User: The target is a DUF5615 domain-containing protein from the Parcubacteria group.

Target sequence: MIAIIDEDLPRKLGGSLKKLGWGIKDVRDFGLGGKPDKEIISFAKECKAVLFSSDKDFANISKYPPKDYYGIVILDFPNEVSTDFIMEETERDLVKISPEDFKGNLIIIEPGKIRIRK

Starting minibinder: QLRSEDYTIADVLVDIPPDDSVLITIILRDKSGNLYEFKARMNMAEYRGVKTDKDVFDVVERVINQ

Predicted complex (target, then binder):
Amino acid sequence: MIAIIDEDLPRKLGGSLKKLGWGIKDVRDFGLGGKPDKEIISFAKECKAVLFSSDKDFANISKYPPKDYYGIVILDFPNEVSTDFIMEETERDLVKISPEDFKGNLIIIEPGKIRIRK
Amino acid sequence: QLRSEDYTIADVLVDIPPDDSVLITIILRDKSGNLYEFKARMNMAEYRGVKTDKDVFDVVERVINQ
């Protein structure tokens, strides 16, 4: 599986996901830094990849119907938590999610909780 | 009891707390547009078995028959 890492997430997250077997495409490496959300999610769709972001606009199901995409994962953590905490929680939570459960779905990862809209 | 051809699945919401006591919420729509909500608790192994629309209807049937 391929993860698109949005620019609002730490680059280090890519390393954590590689340990779980993900291929990584960070938008900053593809000239997409600073681009509108629509371009970012279109890139993820073109790559048949799961989008990882902290931007809750991607969780607007009217604007971005999850069934049109290959998975949308929102990391919804308070601003004061460390990058290490975000990476540890995300790594722990992603192992609970079967690979088949990303495509067409919206996944929200919060401290201590996973929410999936199928 | 439940006739799956009489309903469509309007929504499936899944909450996984830290202890893996999964809560699945299923919203069915009937032919008249009425919505019906069903909630079930299950462990992760049971949740991973809920993959198809038939599996979703089986969960609803379990809730109705409890």

Expert: All structures and binding changes here are computational predictions, not observations.

User: The first mutant is p.Asp15Glu + p.Ser21Arg. In the binder's first strand, Asp15 rests against target Lys113, while Ser21, in the second, has no lasting target contact. What happens?

Expert: Predicted binding is stronger, and this becomes the running best. Glu15 reaches both Lys113 and Arg115 of the target, while Arg21 makes no stable contact. A longer acid plausibly suits that basic pair, but neither mutation is tested alone.

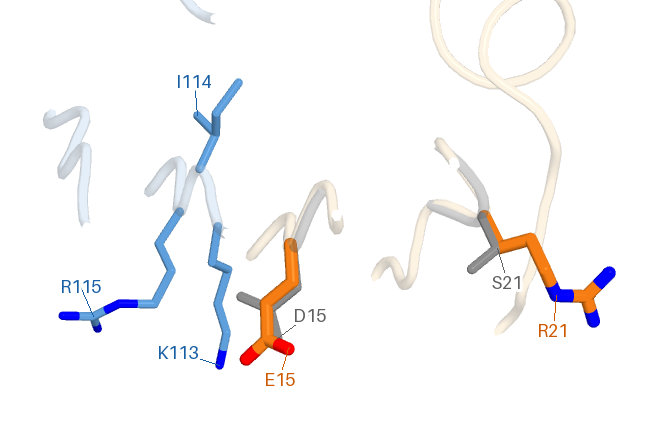
The p.Asp15Glu + p.Ser21Arg sites with target Lys113, Ile114 and Arg115; old side chains are gray, new ones orange and target residues blue. Only one of the repeated predictions is pictured each time, with dashes for its possible hydrogen bonds; the text goes by what most predictions agree on, which may be fewer bonds.

User: What about p.Asp11Glu? Binder Asp11, in the first strand, forms a salt bridge with target Arg117.

Expert: Predicted binding is about the same, so the running best stays. Glu11 keeps the bridge and adds packing, suggesting either acid fits.

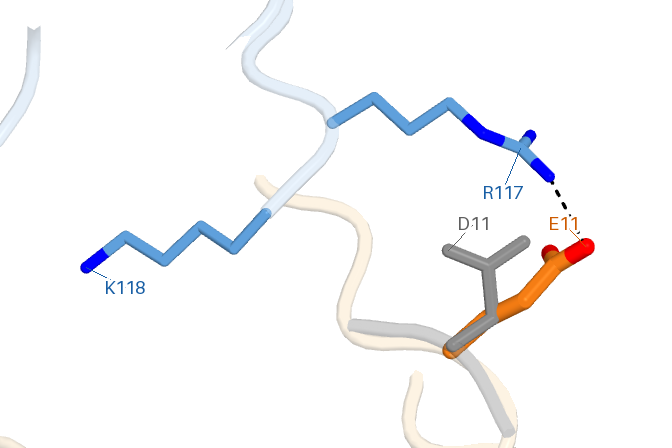
Close-up of p.Asp11Glu with target Arg117 and Lys118.

User: Next is p.Glu15Ser + p.Tyr47Phe + p.Val50Ser. Glu15 lies against target Lys113 and Arg115. The binder's helical Tyr47 hydrogen-bonds to target Asp101 and Lys118 and packs against the latter, which binder loop residue Val50 grazes.

Expert: Predicted binding is much weaker, and the mutant is dropped. Ser15 only brushes target Lys113 and Ile114, Phe47 trades its hydrogen bonds for packing on target Ile116, and Ser50 loses touch. Removing the acid or the hydroxyl could matter, but the effects cannot be separated.

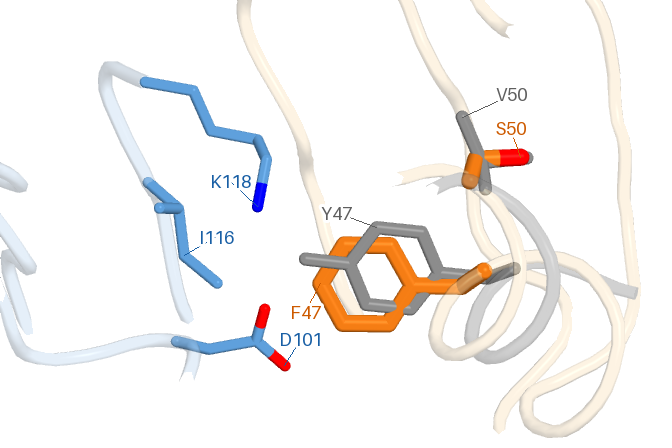
Close-up of p.Tyr47Phe + p.Val50Ser with target Asp101, Ile116 and Lys118.

User: And p.Arg48Lys? Arg48, in the binder's helix, hydrogen-bonds to the backbone of target Lys96.

Expert: There is little change in predicted binding, and Arg48 stays. Lys48 merely skims target Lys96 and Ser98, so that bond seems dispensable.

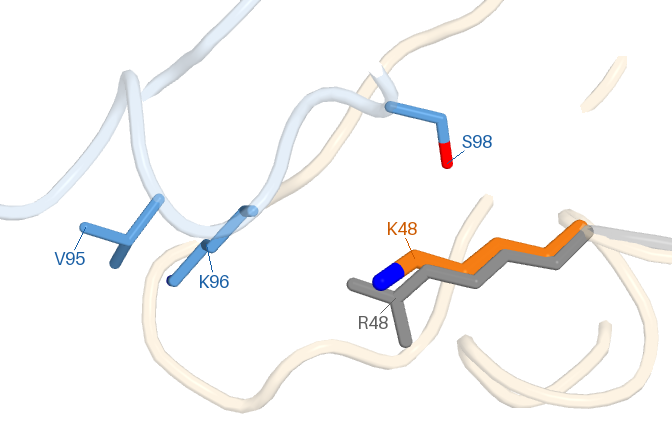
Close-up of p.Arg48Lys with target Val95, Lys96 and Ser98.

User: What if p.Arg48Ala replaces that same hydrogen-bonding arginine?

Expert: Again predicted binding holds level, and the running best stands. Ala48 has no lasting contact, suggesting that neither length nor positive charge is needed here.

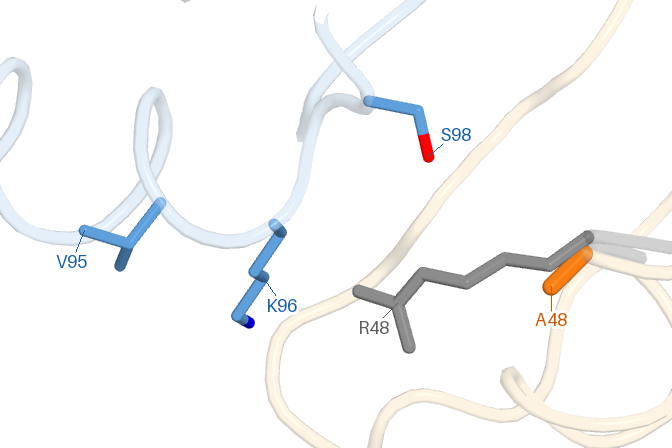
Close-up of p.Arg48Ala with target Val95, Lys96 and Ser98.

User: How does p.Met44Gln fare? Binder Met44, also helical, packs against target Lys96.

Expert: It makes predicted binding much weaker and is discarded. Gln44 hardly reaches Lys96, and binder Asp20 loses its salt bridge to that lysine. Methionine may support the lysine's hydrocarbon stem, or the binder's own fold, better than a polar amide does.

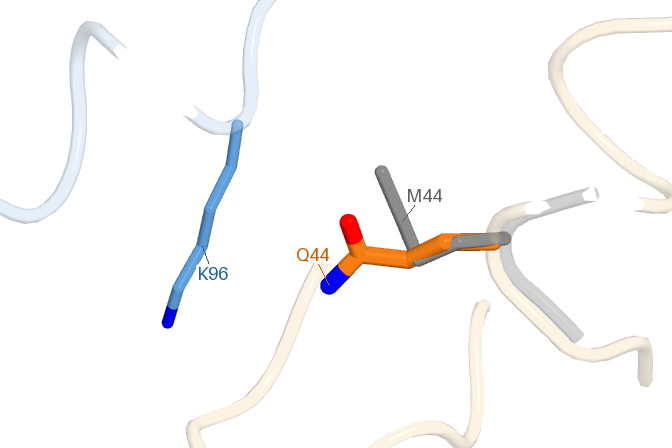
Close-up of p.Met44Gln with target Lys96.

User: Now p.Val14Ile + p.Met44Lys. Val14, in the binder's first strand, pairs backbones with target Ile116, and Met44 leans on target Lys96.

Expert: Much weaker binding is predicted, so neither is kept. Ile14 retains the pairing and packs on target Ile116 and Lys118, while Lys44 and binder Asp20 both lie against Lys96. However, binder Leu13 leaves target Arg117, and the hydrogen bonds from binder Tyr47 to Lys118 and Arg48 to Lys96 disappear. Charge repulsion at 44 or crowding at 14 could be responsible.

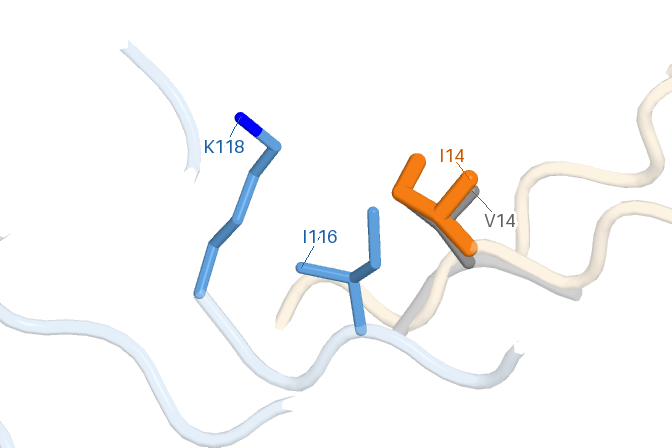
Close-up of p.Val14Ile with target Ile116 and Lys118.

User: What about p.Leu13Ile + p.Glu15Met + p.Tyr47Arg? On the target, Leu13 touches Arg117, Glu15 touches Lys113 and Arg115, and Tyr47 bonds to Asp101 and Lys118.

Expert: This mutant is set aside, with far weaker predicted binding. Arg47 gains a salt bridge to Asp101 but loses Lys118, Ile13 only grazes Ile116 and Arg117, and Met15 keeps just Lys113. Binder Arg48 also loses its hydrogen bond. Losing the acid at 15 is again a suspect, though not isolated.

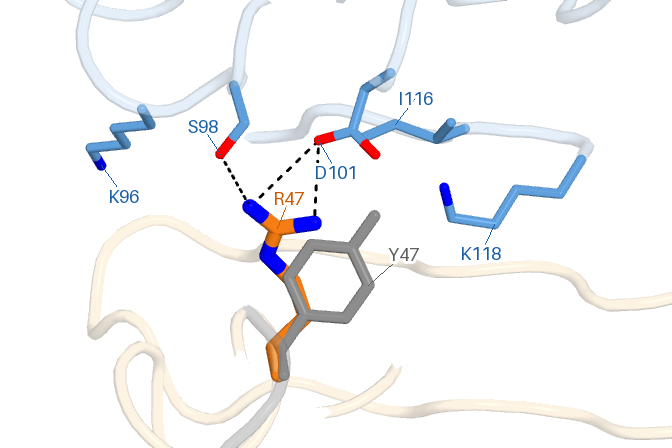
Close-up of p.Tyr47Arg with target Lys96, Ser98, Asp101, Ile116 and Lys118.

User: Next is p.Pro18Ser. Pro18, in the loop after the binder's first strand, sits against target Gly112.

Expert: Predicted binding is stronger, making this the running best. Ser18 forms a backbone-to-backbone hydrogen bond with Gly112, plus another bond to that glycine's backbone. Proline lacks a backbone NH, so replacing it probably lets the strand pairing extend.

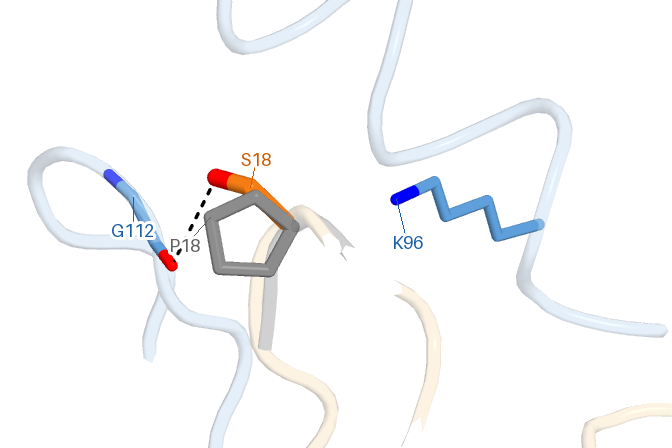
Close-up of p.Pro18Ser with target Lys96 and Gly112.

User: And p.Asp11Tyr + p.Glu15Asp + p.Pro17Tyr, all in the first strand? Asp11 has a salt bridge to target Arg117, and Glu15 now has one to target Lys113. Pro17 brushes target Lys96, Gly112 and Lys113.

Expert: The trio gives stronger predicted binding and is carried forward. Tyr11 packs on Arg117 without a bridge, Tyr17 packs on Lys113, and Asp15 bridges both Lys113 and target Arg115, which binder Leu13 now also touches. Binder Val12 and Tyr47 stop packing on target Lys118, as does Met44 on Lys96. The double bridge and rings lying along basic side chains may outweigh those losses, though no single mutation can be credited.

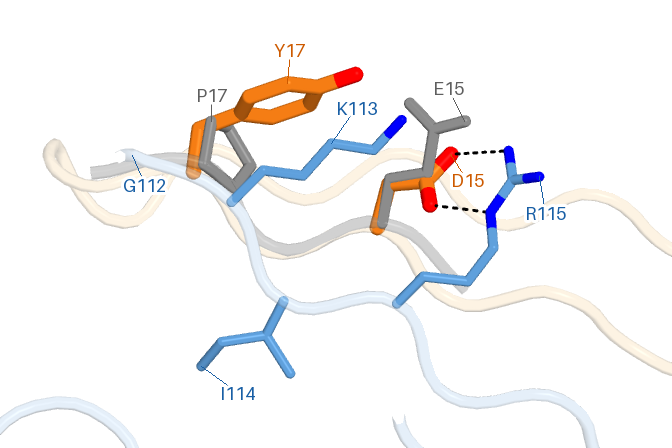
Close-up of p.Glu15Asp + p.Pro17Tyr with target Gly112, Lys113, Ile114 and Arg115.

User: What does p.Tyr47Asn do? Tyr47 still hydrogen-bonds to target Asp101 and Lys118.

Expert: Predicted binding barely moves, and Tyr47 stays. Asn47 makes no stable contact, while binder Met44 settles back against target Lys96. The tyrosine's bonds appear optional in this design.

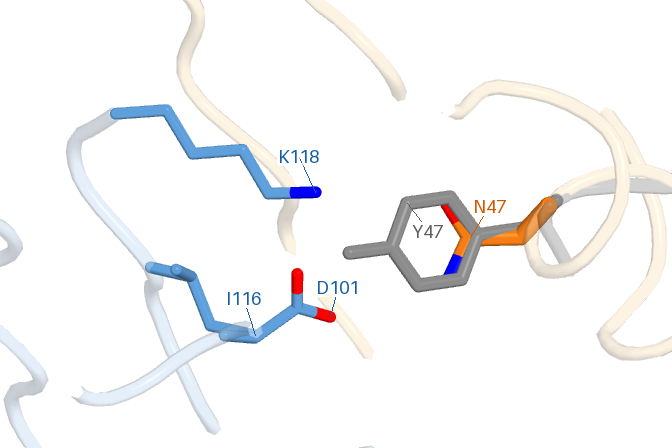
Close-up of p.Tyr47Asn with target Asp101, Ile116 and Lys118.

User: And p.Val12Thr? Binder Val12 pairs backbones with target Lys118.

Expert: With predicted binding essentially unchanged, it is not adopted. Thr12 keeps the bond, probably because its similar branched shape also suits a strand.

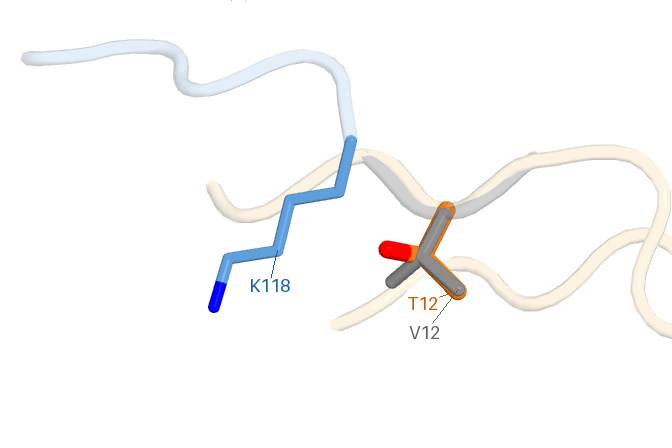
Close-up of p.Val12Thr with target Lys118.

User: Now p.Val14Trp + p.Met44Tyr + p.Arg48Asp. Val14 pairs with target Ile116, while Met44 and Arg48 just skim target Lys96.

Expert: Predicted binding is far weaker, and all three are dropped. Trp14 keeps the pairing and packs on target Ile116 and Lys118, Tyr44 meets Lys96, and Asp48 grazes target Ser98. Meanwhile binder Leu13 and Ile16 stop packing on target Arg115 and Ile114, and binder Asp20 loses its bridge to Lys96. The bulky rings may distort the fit, although the added acid could contribute.

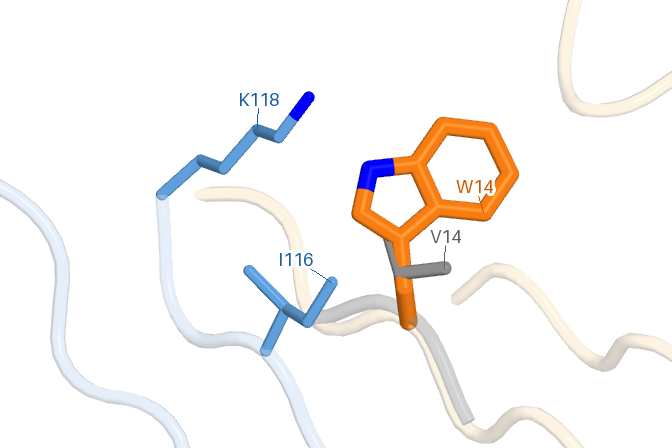
Close-up of p.Val14Trp with target Ile116 and Lys118.

User: What about p.Tyr17Met? Binder Tyr17 lies against target Lys113.

Expert: Similar binding is predicted, so Tyr17 remains. Met17 covers the same lysine, suggesting a ring is unnecessary.

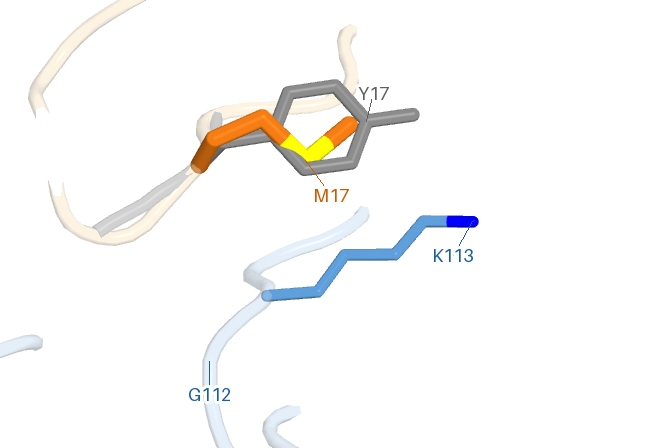
Close-up of p.Tyr17Met with target Gly112 and Lys113.

User: How about p.Tyr47Leu, replacing the tyrosine bonded to target Asp101 and Lys118?

Expert: Predicted binding stays level, and the running best holds. Leu47, like asparagine, has no lasting contact. The earlier losses involving position 47 may therefore stem from the accompanying mutations, though the background and substitutions differ.

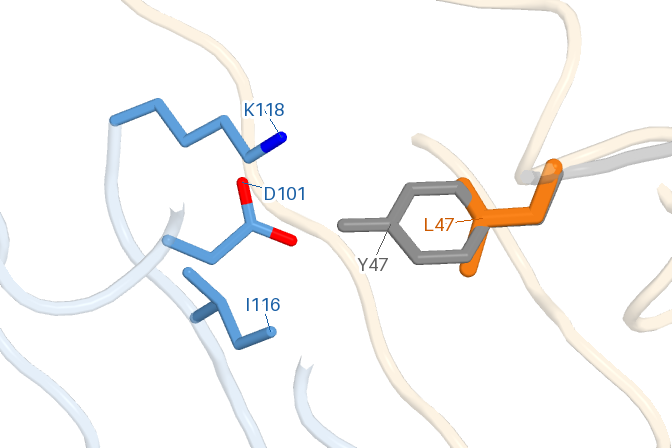
Close-up of p.Tyr47Leu with target Asp101, Ile116 and Lys118.

User: And p.Ser18Trp? Binder Ser18 pairs backbones with target Gly112 and rests against it.

Expert: It makes little difference to predicted binding and is not kept. Trp18 preserves both contacts and adds a backbone hydrogen bond to target Lys96. This loop apparently has room for bulk.

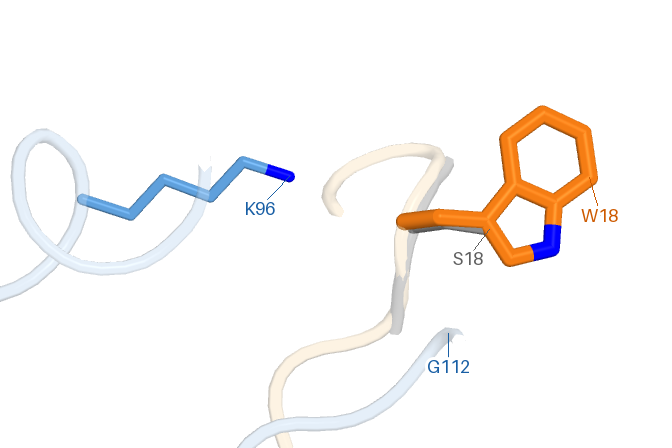
Close-up of p.Ser18Trp with target Lys96 and Gly112.

User: What about p.Ser18Thr, at that same contact with target Gly112?

Expert: Predicted binding is comparable, so Ser18 stays. Thr18 keeps the pairing and adds hydrogen bonds to the Gly112 backbone and, through its own backbone, to target Lys96. Serine, tryptophan and threonine all offer a backbone NH, which likely matters more than their side chains.

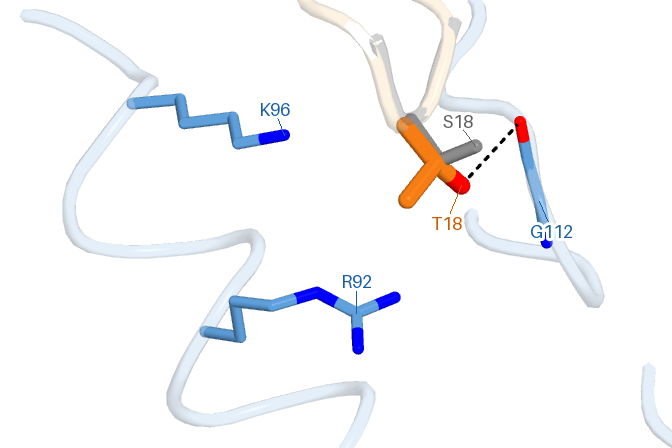
Close-up of p.Ser18Thr with target Arg92, Lys96 and Gly112.

User: Which design is best overall?

Expert: It is the one carrying p.Asp11Tyr + p.Pro17Tyr + p.Pro18Ser + p.Ser21Arg, with position 15 back at aspartate. Its predicted binding is much stronger than the starting design's, and its interface is modelled with confidence.

Final sequence: QLRSEDYTIAYVLVDIYSDDRVLITIILRDKSGNLYEFKARMNMAEYRGVKTDKDVFDVVERVINQ

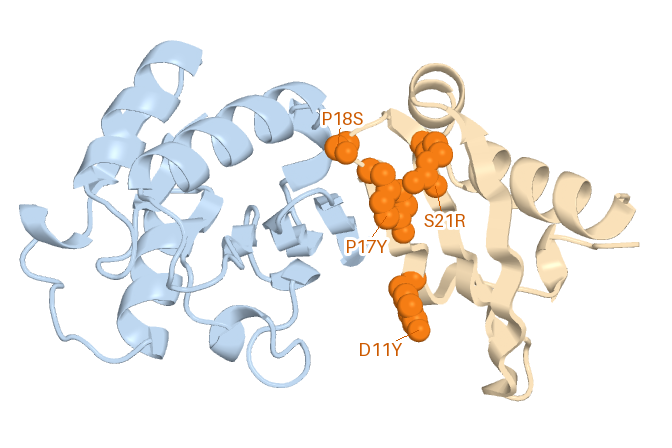
The final complex, with the target pale blue, the binder pale orange and side chains differing from the start as orange spheres.

User: What does this target want from a binder?

Expert: The predictions favor strand pairing, with the backbones of binder residues 12, 14, 16 and 18 bonded to target Lys118, Ile116, Ile114 and Gly112. Position 18 takes small or large residues but does better without proline.

Along the target's basic Lys113, Arg115 and Arg117, they favor an acid at binder position 15, flanked by packing from Leu13 and tyrosine or methionine at 17. Position 11 accommodates an acid or tyrosine. Elsewhere, the best design packs Ile16 on target Ile114 and keeps Met44, along with Asp20's salt bridge to target Lys96. Binder positions 47 and 48 tolerate the single substitutions tried.

The clearest thing to avoid is glutamine at 44. Lysine or tyrosine there, larger residues at 14 and uncharged ones at 15 also accompany much weaker predicted binding, though only in combination with other mutations.